The starting design is a 118-residue nanobody (VHH) modelled against the beta subunit of the nitrogenase molybdenum-iron protein from Lacrimispora, possibly just one domain of it. Structures and outcomes here are all predictions, with no affinity measurements behind them.

Target: MKNQKRKRVGARRKKEYSRREGLHRLLDLVLDINGINRRDHEITGNLPTAFFDFSGHTAAAHMRVYTSGWGSGQDHEWCCDVWEDGDINEAIKQLEKLKFDLRSGANEPT

Starting nanobody: QVQLQESGGGLVQPGGSLRLSCIASGRTDSISVMGWFRQVPGKERTFVSGIIFFDDSTYYVNSVKGRFTISRDRAKNTVYLQMNSLKPEDTAVYYCAADTEYSRELYWGQGTQVTVSS

The two are predicted to dock like this:
């Protein structure tokens, strides 16, 4: 829905995502955290490793992050699940927070 | 692109207060999160506080909770860090940072020095 009369676009809250837009945004955030290149502790060390899974059966998104790098036998330190009726904007907010926190001076080689 | 300019640093005694400001300019409509990091010479830059533009929710590293408050003025594209009950271990260069929906990397200010010394 659009309202252009007398609106102060820059003073409004950040855009709320539709579910489809929100799923795209979640994947974008996962890719921002992980990057698009392979993660291998022997090669990429402590760089964050992120996983995104969408279950076609339940229409749920599942995200997991190894904030200190992925390794065999290690568990993730962070996870978020968004069920069909879940609050996708809350999930986006949590992942935005994680991405911001993880950027304390560390950058992946590209 | 987004440009950030910090101000408000200085020298203060333990127990004192300072208010840092960060003005954002450029493509500010894409900003998703802004916040503050700090760096002591010889160490990596570490997170201090953030504000999420979606709903203005705030969060803090444990060592500053109850003492620091982040806020923003949406009309001025400015984020503030009110620092109360300052301690010598808060001494650092404070950097404003912004994340956007368009880029993987953060945008950084040039930093402002905060020194807490008796």
């Amino acid at each position: 829905m659009k309202n252009q009369k007398r609106k102060r676009v820059g003073a409004r809250r950040k855009k709320e995502y539709s579910r489809r837009e929100g799923l795209h945004r979640l994947l974008d955030l996962v890719l921002d955290i992980n990057g698009i290149n392979r993660r291998d502790h022997e090669i990429t060390g402590n760089l964050p490793t992120a996983f995104f899974d969408f279950s076609g059966h339940t229409a749920a998104a599942h995200m997991r992050v190894y904030t200190s790098g992925w390794g065999s036998g290690q568990d993730h330190e962070w996870c978020c699940d968004v069920w069909e009726d879940g609050d996708i904007n809350e999930a986006i907010k949590q992942l935005e927070k994680l991405k911001f926190d993880l950027r304390s001076g560390a950058n992946e080689p590209t | 692109q987004v440009q950030l300019q910090e101000s408000g640093g200085g020298l203060v005694q333990p127990g004192g207060s300072l208010r840092l400001s960060c003005i954002a300019s450029g493509r500010t409509d894409s900003i998703s999160v802004m916040g503050w990091f700090r760096q002591v010479p010889g160490k990596e830059r570490t997170f201090v506080s953030g504000i999420i533009f979606f709903d203005d929710s705030t969060y803090y590293v444990n060592s500053v909770k109850g003492r620091f408050t982040i806020s923003r003025d949406r009309a001025k594209n400015t984020v503030y860090l009110q620092m109360n009950s300052l301690k010598p271990e808060d001494t650092a260069v404070y950097y404003c940072a912004a994340d956007t929906e368009y880029s993987r990397e953060l945008y950084w200010g040039q930093g402002t020095q905060v020194t807490v010394s008796s």

Numbering is sequential along each chain, not by an antibody scheme. The nanobody lies against a target helix, with its Val33, Phe37, Phe47, Ala97 and Leu106 around the target's Phe100. Its Asp55, Asp99 and Glu105 form salt bridges with the target's Lys93, Lys99 and Arg103, respectively.

Each round alters the template, the best design so far, and is compared with it. Substituted residues always belong to the binder, and the partners they touch to the target.

## Round 1

What follows from leucine in place of Tyr59 and histidine in place of Ser103? Tyr59 rests on Lys97 and hydrogen-bonds to Asp101, while the Ser103 backbone bonds to Lys99.

The pair is predicted to destabilize the complex greatly, and no reliable pose emerges. Leucine lacks tyrosine's ring and hydroxyl, but either substitution could be responsible.

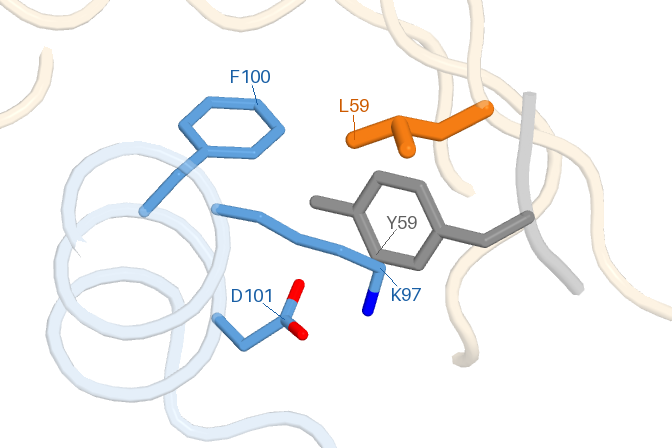
Leucine in place of Tyr59 near the target's Lys97, Phe100 and Asp101, with the old side chain gray, the new one orange and target residues blue. In every panel, a dashed line is a polar contact in that particular model; the text goes by what most predictions agree on, which may be fewer bonds.

## Round 2

How do aspartate in place of Gly50, histidine in place of Tyr59 and phenylalanine in place of Leu106 fare? Gly50 grazes Phe100, Tyr59 meets Lys97 and Asp101, and Leu106 lies against Phe100 and Arg103.

Severe destabilization is predicted, with no dependable pose. Added charge and bulk may both be unwelcome around the target's Phe100.

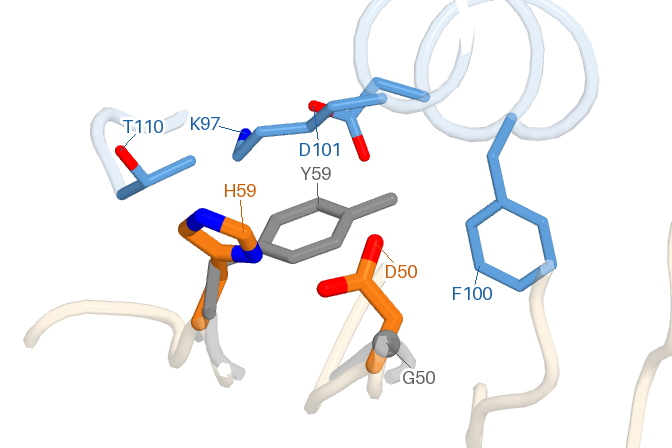
Histidine 59 and aspartate 50 with the target's Lys97, Phe100 and Asp101.

## Round 3

What about phenylalanine in place of Ile31, glutamate in place of Asp55 and threonine in place of Ser57? Ile31 brushes Lys14, Asp55 pairs with Lys93, and Ser57 just reaches that lysine.

Predicted stability is essentially unchanged, so the template stays. In a shifted pose, Glu55 keeps the salt bridge, Thr57 leans on Lys93, and Phe31 finds no lasting partner. The substitutions near Lys93 largely preserve the chemistry, which may explain the tolerance.

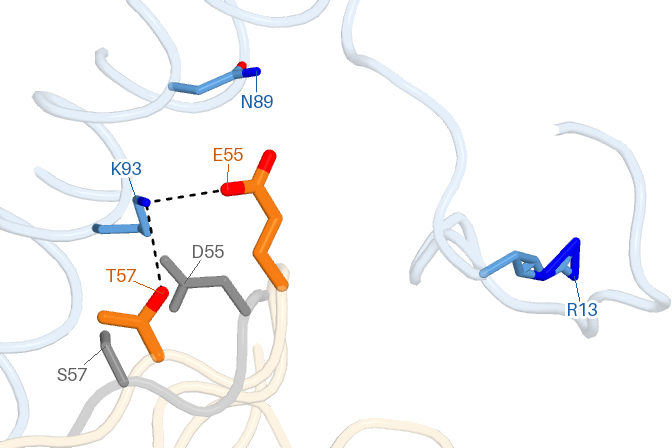
Glutamate 55 and threonine 57 with the target's Asn89 and Lys93.

## Round 4

Does the interface suit valine in place of Tyr59, which touches Lys97 and Asp101, and phenylalanine in place of Ala97, which touches Phe100?

These are predicted to destabilize the complex sharply, leaving its arrangement uncertain. Valine may be too short, or the new ring may crowd the target's Phe100.

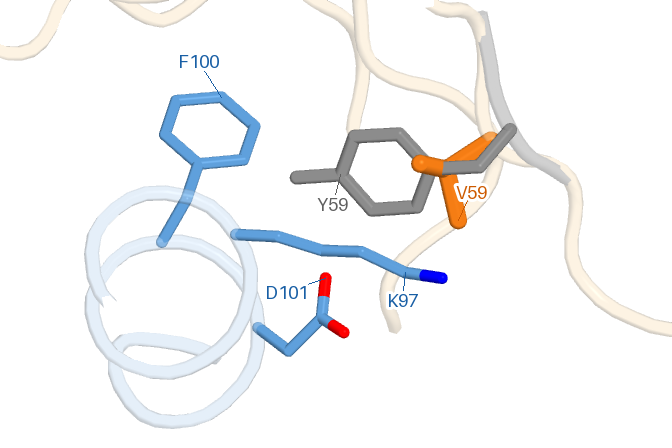
Valine in place of Tyr59, overlaid on the template's pose near the target's Lys97 and Asp101.

## Round 5

What comes of isoleucine in place of Val33, serine in place of Gly35 and tryptophan in place of Ser57? Val33 sits against Glu96 and Phe100, while Gly35 skims Phe100 and Ser57 skims Lys93.

A large destabilization is predicted, without a trustworthy pose. Every substitution adds volume, perhaps more than fits against the helix.

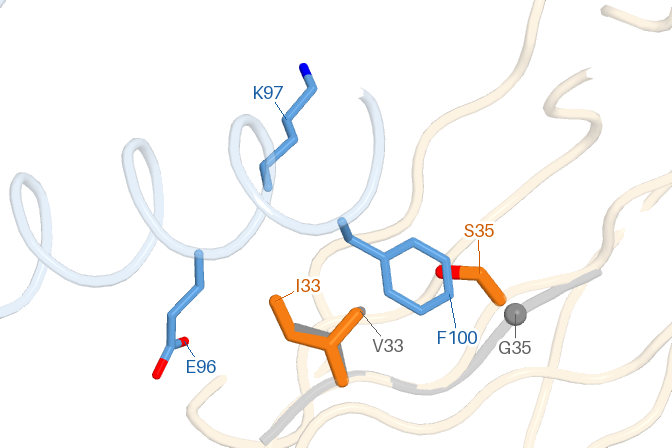
Isoleucine 33 and serine 35, overlaid on the template's pose near the target's Glu96 and Phe100.

## Round 6

How does the complex respond to serine in place of Glu101 and arginine in place of Tyr102? Glu101 hydrogen-bonds to Tyr17, touches Arg25 and lies near the like-charged Glu96. Tyr102 has no steady partner.

The pair is predicted to stabilize the complex and becomes the template. The pose shifts: Arg102 forms a salt bridge with Asp28 and a backbone hydrogen bond to Asp32, while Ser101 only grazes Arg25 and Asp32. The binder's Ser32 also bonds to Glu96. Relieved repulsion and the new charge pair plausibly both contribute.

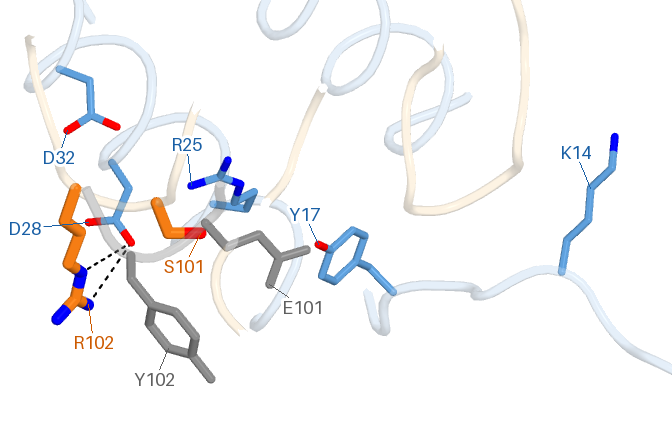
Serine 101 and arginine 102 with the target's Tyr17, Arg25, Asp28 and Asp32.

## Round 7

What is the effect of valine in place of Met34, which hardly reaches Phe100, and leucine in place of Thr100, whose backbone bonds to Lys99?

The prediction is a more stable complex, and both substitutions carry forward. Their own contacts are unchanged and do not explain the gain, though the binder's Phe37 now reaches Ala106 and its Arg104 bonds to the Ile33 backbone.

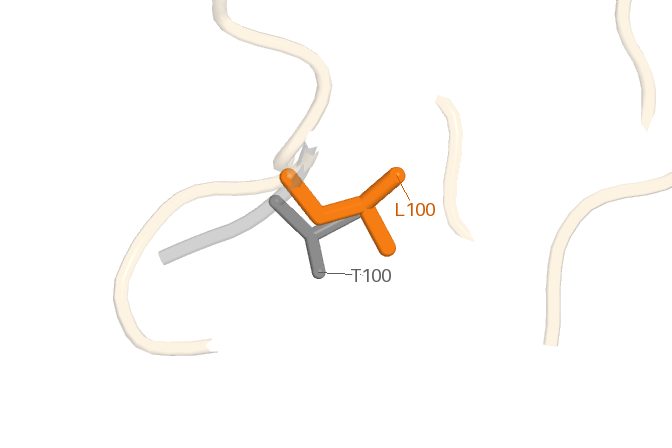
Leucine in place of Thr100, with no target residue near enough to draw.

## Round 8

What happens with isoleucine in place of Phe53, arginine in place of Asp55 and valine in place of Tyr59? Phe53 has no regular partner, Asp55 pairs with Lys93, and Tyr59 meets Lys97 and Asp101.

The set is predicted to destabilize the complex heavily, and no clear pose is found. Arginine could repel Lys93, and the ring at 59 is gone again.

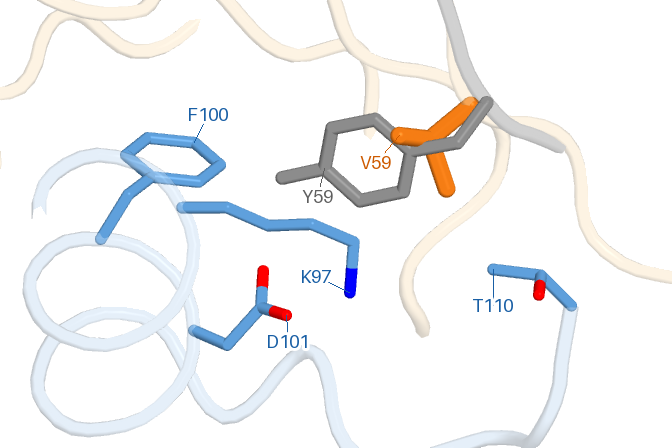
Valine in place of Tyr59, overlaid on the template's pose beside the target's Lys97, Phe100 and Asp101.

## Round 9

Ile52 lies along Lys93 and Lys97, and Ala97 against Phe100. What do glutamine in place of Ile52 and phenylalanine in place of Ala97 do?

Predicted stability falls steeply, with no convincing pose. Polar glutamine may suit the lysines' hydrocarbon stems poorly, and the ring at 97 is again suspect.

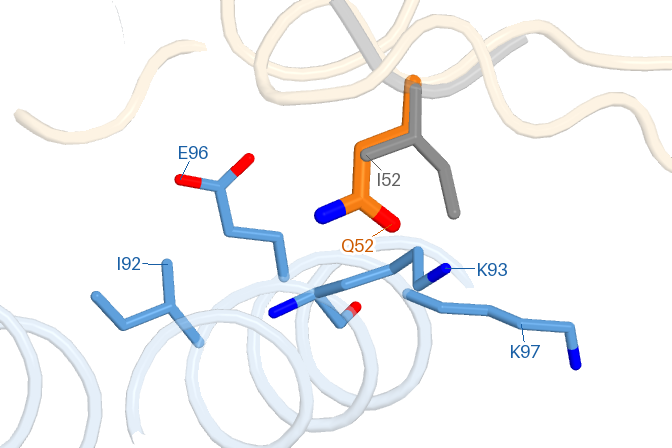
Glutamine in place of Ile52, overlaid on the template's pose near the target's Lys93 and Lys97.

## Round 10

How about tyrosine in place of both Phe54 and Asp99? Phe54 touches Tyr17, Asn89 and Ile92, while Asp99 rests on Phe100 and pairs with Lys99.

This is predicted to destabilize the complex severely, and the pose is unresolved. Tyrosine cannot replace the salt bridge at 99, although the added hydroxyl at 54 may also matter.

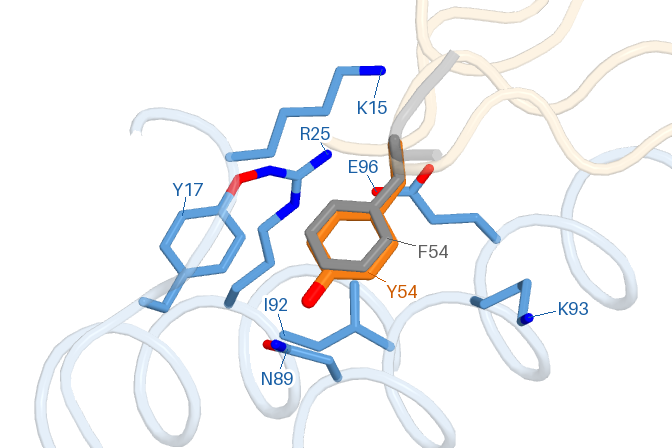
Tyrosine in place of Phe54, overlaid on the template's pose near the target's Tyr17, Asn89 and Ile92.

## Round 11

What results from tyrosine in place of Asp55 and asparagine in place of Arg102? The old residues form salt bridges with Lys93 and Asp28, respectively.

The complex is predicted to be about as stable as before, and the template stands. Tyr55 nestles among Tyr17, Asn89, Ile92 and Lys93, hydrogen-bonding to Asn89 and its backbone. Asn102 keeps only the backbone bond to Asp32. A gain at 55 may cancel a loss at 102.

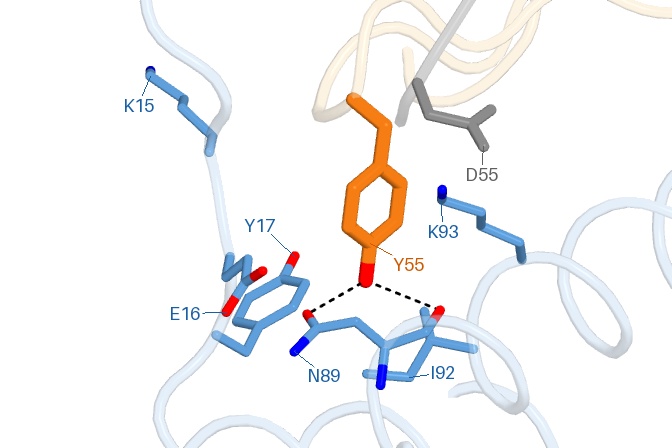
Tyrosine in place of Asp55 with the target's Tyr17, Asn89, Ile92 and Lys93.

## Round 12

And what if aspartate in place of Tyr59 accompanies asparagine in place of Arg102? Tyr59 touches Lys97 and Asp101, and Arg102 engages Asp28 and Asp32.

The combination is predicted to destabilize the complex. Asp59 pairs with Lys97 but loses Asp101, and Asn102 gives up Asp28. The new salt bridge apparently cannot repay those losses.

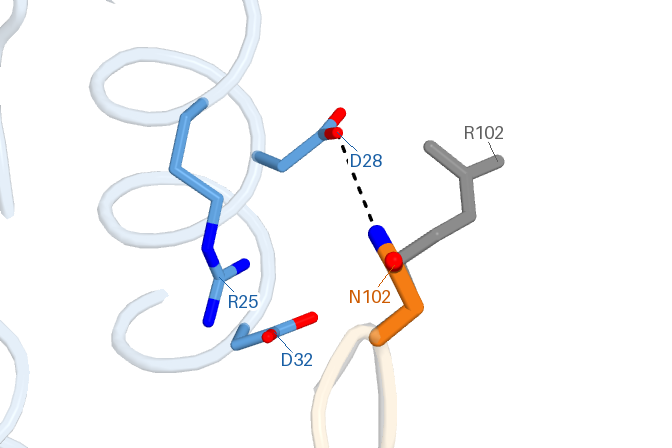
Asparagine in place of Arg102 with the target's Arg25, Asp28 and Asp32.

## Round 13

Where do tyrosine in place of Asp55, arginine in place of Ser101 and aspartate in place of Arg104 lead? Asp55 pairs with Lys93, and Ser101 brushes Arg25, Asp32 and Lys99. Arg104 bonds to the Asp32 and Ile33 backbones but sits near the like-charged Arg39 and Arg103.

Together they are predicted to stabilize the complex, giving a new template. Tyr55 makes the same contacts as in round 11, Arg101 lies against Arg25, and Asp104 merely grazes Arg103. Broader packing at 55, with Arg102 retained, and less repulsion at 104 are plausible causes, though neither is isolated. The binder's Tyr59 loses its hydrogen bond to Asp101, so that bond seems dispensable.

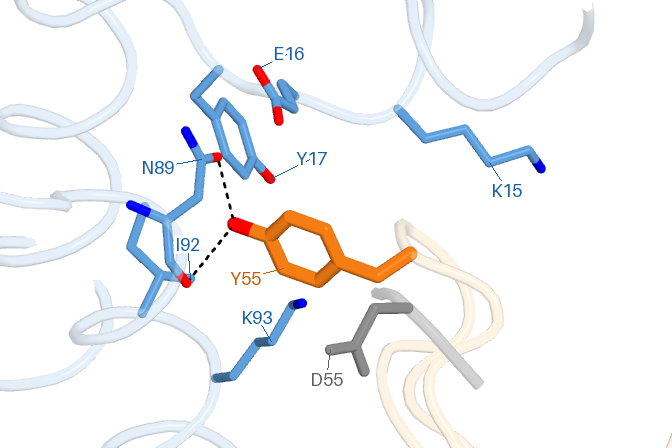
Tyrosine in place of Asp55 among the target's Glu16, Tyr17, Asn89, Ile92 and Lys93.

## Round 14

Ser57 now rests on Lys93, and Tyr59 on Lys97. How do tyrosine in place of Ser57 and glutamate in place of Tyr59 compare?

A large loss of stability is predicted. Tyr57 still touches Lys93 and Glu59 pairs with Lys97, but the binder's Phe47 leaves Phe100. As in round 12, an acid seems a poor substitute for the ring at 59, though bulk at 57 may contribute.

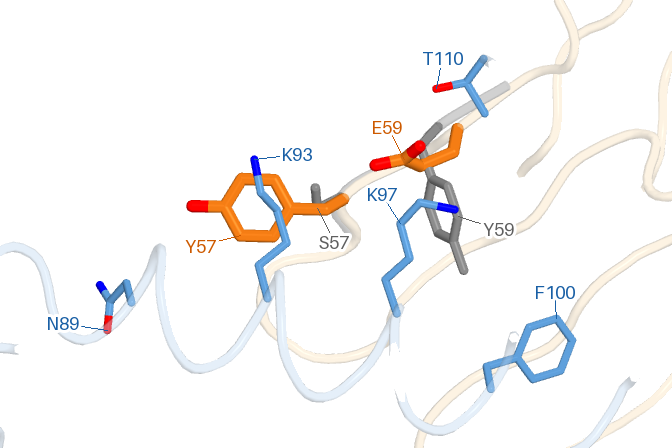
Glutamate 59 and tyrosine 57 with the target's Lys93, Lys97 and Phe100.

## Round 15

What do serine in place of Gly35, at the edge of Phe100, and aspartate in place of Ser57, against Lys93, bring?

They are predicted to destabilize the complex greatly. The pose moves and Asp57 pairs with Arg12, while Ser35 still only skims Phe100. The binder's Val33, Phe37 and Ile52 leave Glu96, Phe100 and Lys93, respectively, which probably outweighs the contacts gained.

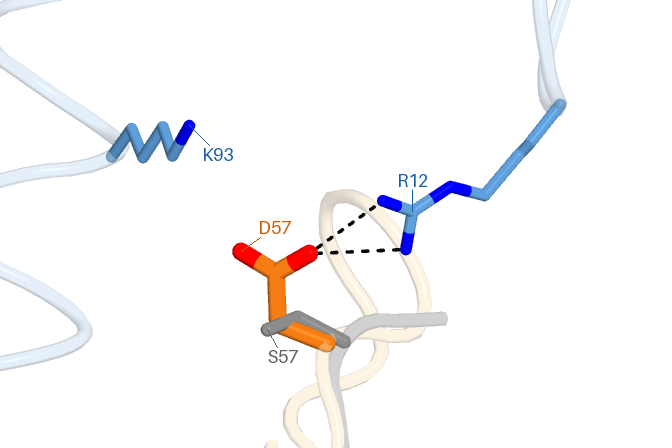
Aspartate in place of Ser57 near the target's Arg12 and Lys93, with the template overlaid on the new pose.

## Round 16

What is the outcome with arginine in place of Val33 and glutamine in place of Ser103? Val33 touches Glu96 and Phe100, and the Ser103 backbone now bonds to Arg103.

Strong destabilization is predicted, with no credible pose. Arginine could in principle pair with Glu96 but may be too large here, and glutamine's share is unknown.

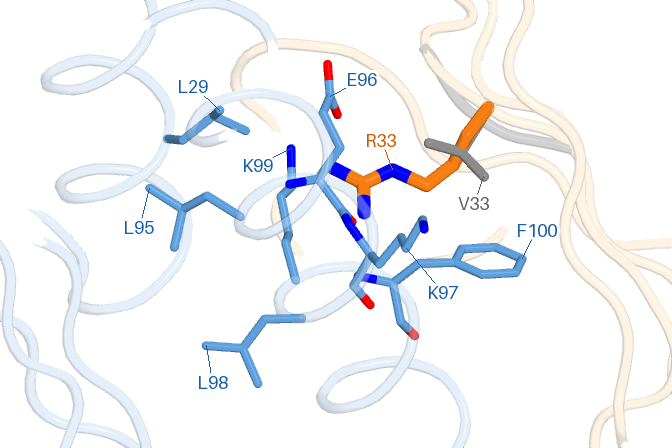
Arginine in place of Val33, overlaid on the template's pose near the target's Glu96 and Phe100.

## Round 17

How do tyrosine in place of Phe54, glutamate in place of Tyr55 and tryptophan in place of Arg101 perform? Phe54 covers Lys15, Glu16 and Tyr17; Tyr55 touches Tyr17, Asn89, Ile92 and Lys93; and Arg101 meets Arg25.

The trio is predicted to destabilize the complex substantially. Tyr54 moves to Arg25, Asn89 and Ile92, Glu55 bonds to Asn89 and pairs with Lys93, and Trp101 stays on Arg25. Glutamate at 55 was tolerated when it replaced aspartate, so the cost may lie in lost aromatic packing around Tyr17.

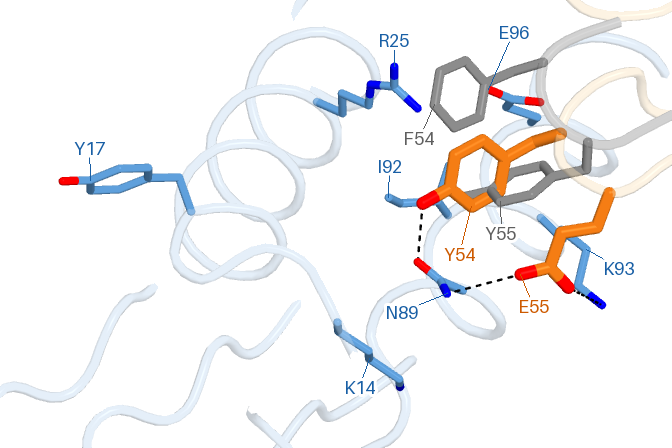
Glutamate 55 and tyrosine 54 with the target's Tyr17, Arg25, Asn89, Ile92 and Lys93.

## Round 18

What about asparagine in place of Ser32, which lightly touches Arg25 and Glu96, with phenylalanine in place of Ala97, which touches Phe100?

The complex is predicted to be far less stable, and its pose is in doubt. Phenylalanine at 97 has now met this result with three different companions, suggesting crowding without proving it.

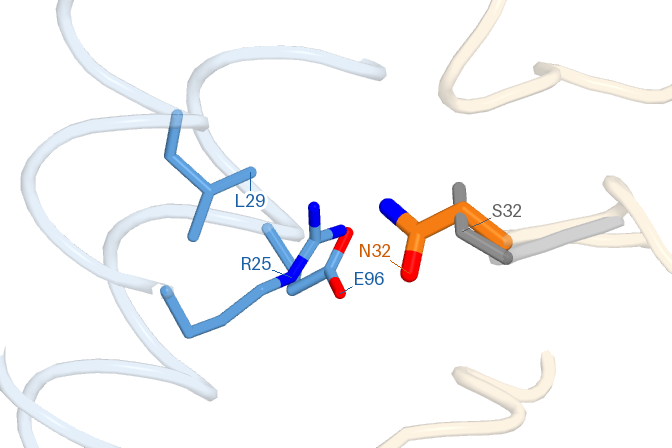
Asparagine in place of Ser32, overlaid on the template's pose near the target's Arg25 and Glu96.

## Round 19

What follows from arginine in place of Tyr59, glutamate in place of Asp99 and methionine in place of Leu106? Tyr59 rests on Lys97, Asp99 pairs with Lys99 and Arg103, and Leu106 touches Phe100, Arg103 and Ser104.

These are predicted to destabilize the complex sharply, leaving no settled pose. Arginine may repel Lys97, and the other substitutions may disturb the fit around Phe100.

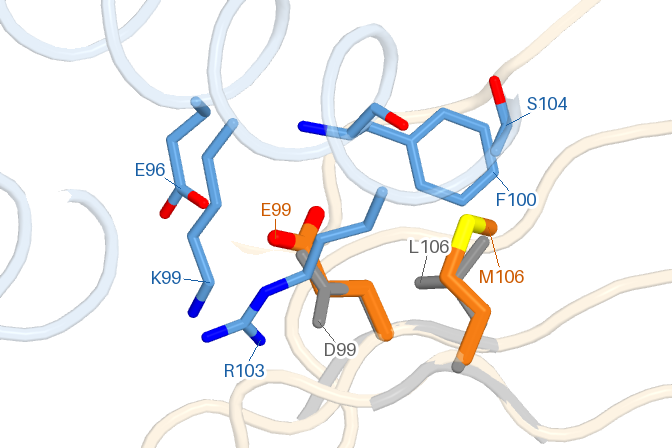
Glutamate 99 and methionine 106, overlaid on the template's pose near the target's Lys99, Phe100 and Arg103.

## What the predictions favor

The best design is the round 13 template, which carries Val34, Tyr55, Leu100, Arg101, Arg102 and Asp104. It is predicted to form a far more stable complex than the starting nanobody, with a confidently modelled interface.

Final nanobody: QVQLQESGGGLVQPGGSLRLSCIASGRTDSISVVGWFRQVPGKERTFVSGIIFFYDSTYYVNSVKGRFTISRDRAKNTVYLQMNSLKPEDTAVYYCAADLRRSDELYWGQGTQVTVSS

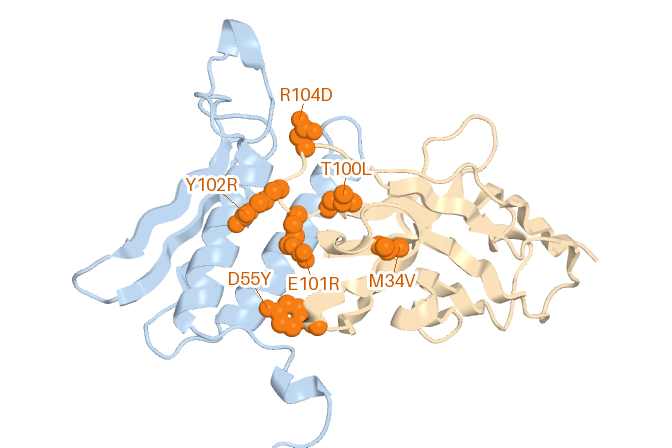
The whole final complex, with the target pale blue, the binder pale orange and side chains that differ from the start as orange spheres.

The predictions favor a snug hydrophobic surround for the target's Phe100: the binder's Val33, Phe37, Phe47 and Leu106, with small Gly35 and Ala97. Along the target's Lys93 and Lys97, they favor packing from Ile52 and Tyr59, with a small, neutral residue at 57. Binder positions 54 and 55 suit phenylalanine and tyrosine, which cover the target's Lys15 to Tyr17 and reach its Asn89 and Ile92. Charge appears useful where the binder's Asp99 meets Lys99 and Arg103, and where its Arg102 meets Asp28.

The predictions disfavor added bulk around the target's Phe100, replacing the binder's Tyr59, and trading aromatic packing for a salt bridge. Like charges are probably best avoided at binder position 101, near Glu96, and at 104, near Arg39 and Arg103. Because every round combines substitutions, these preferences for individual positions remain inferences.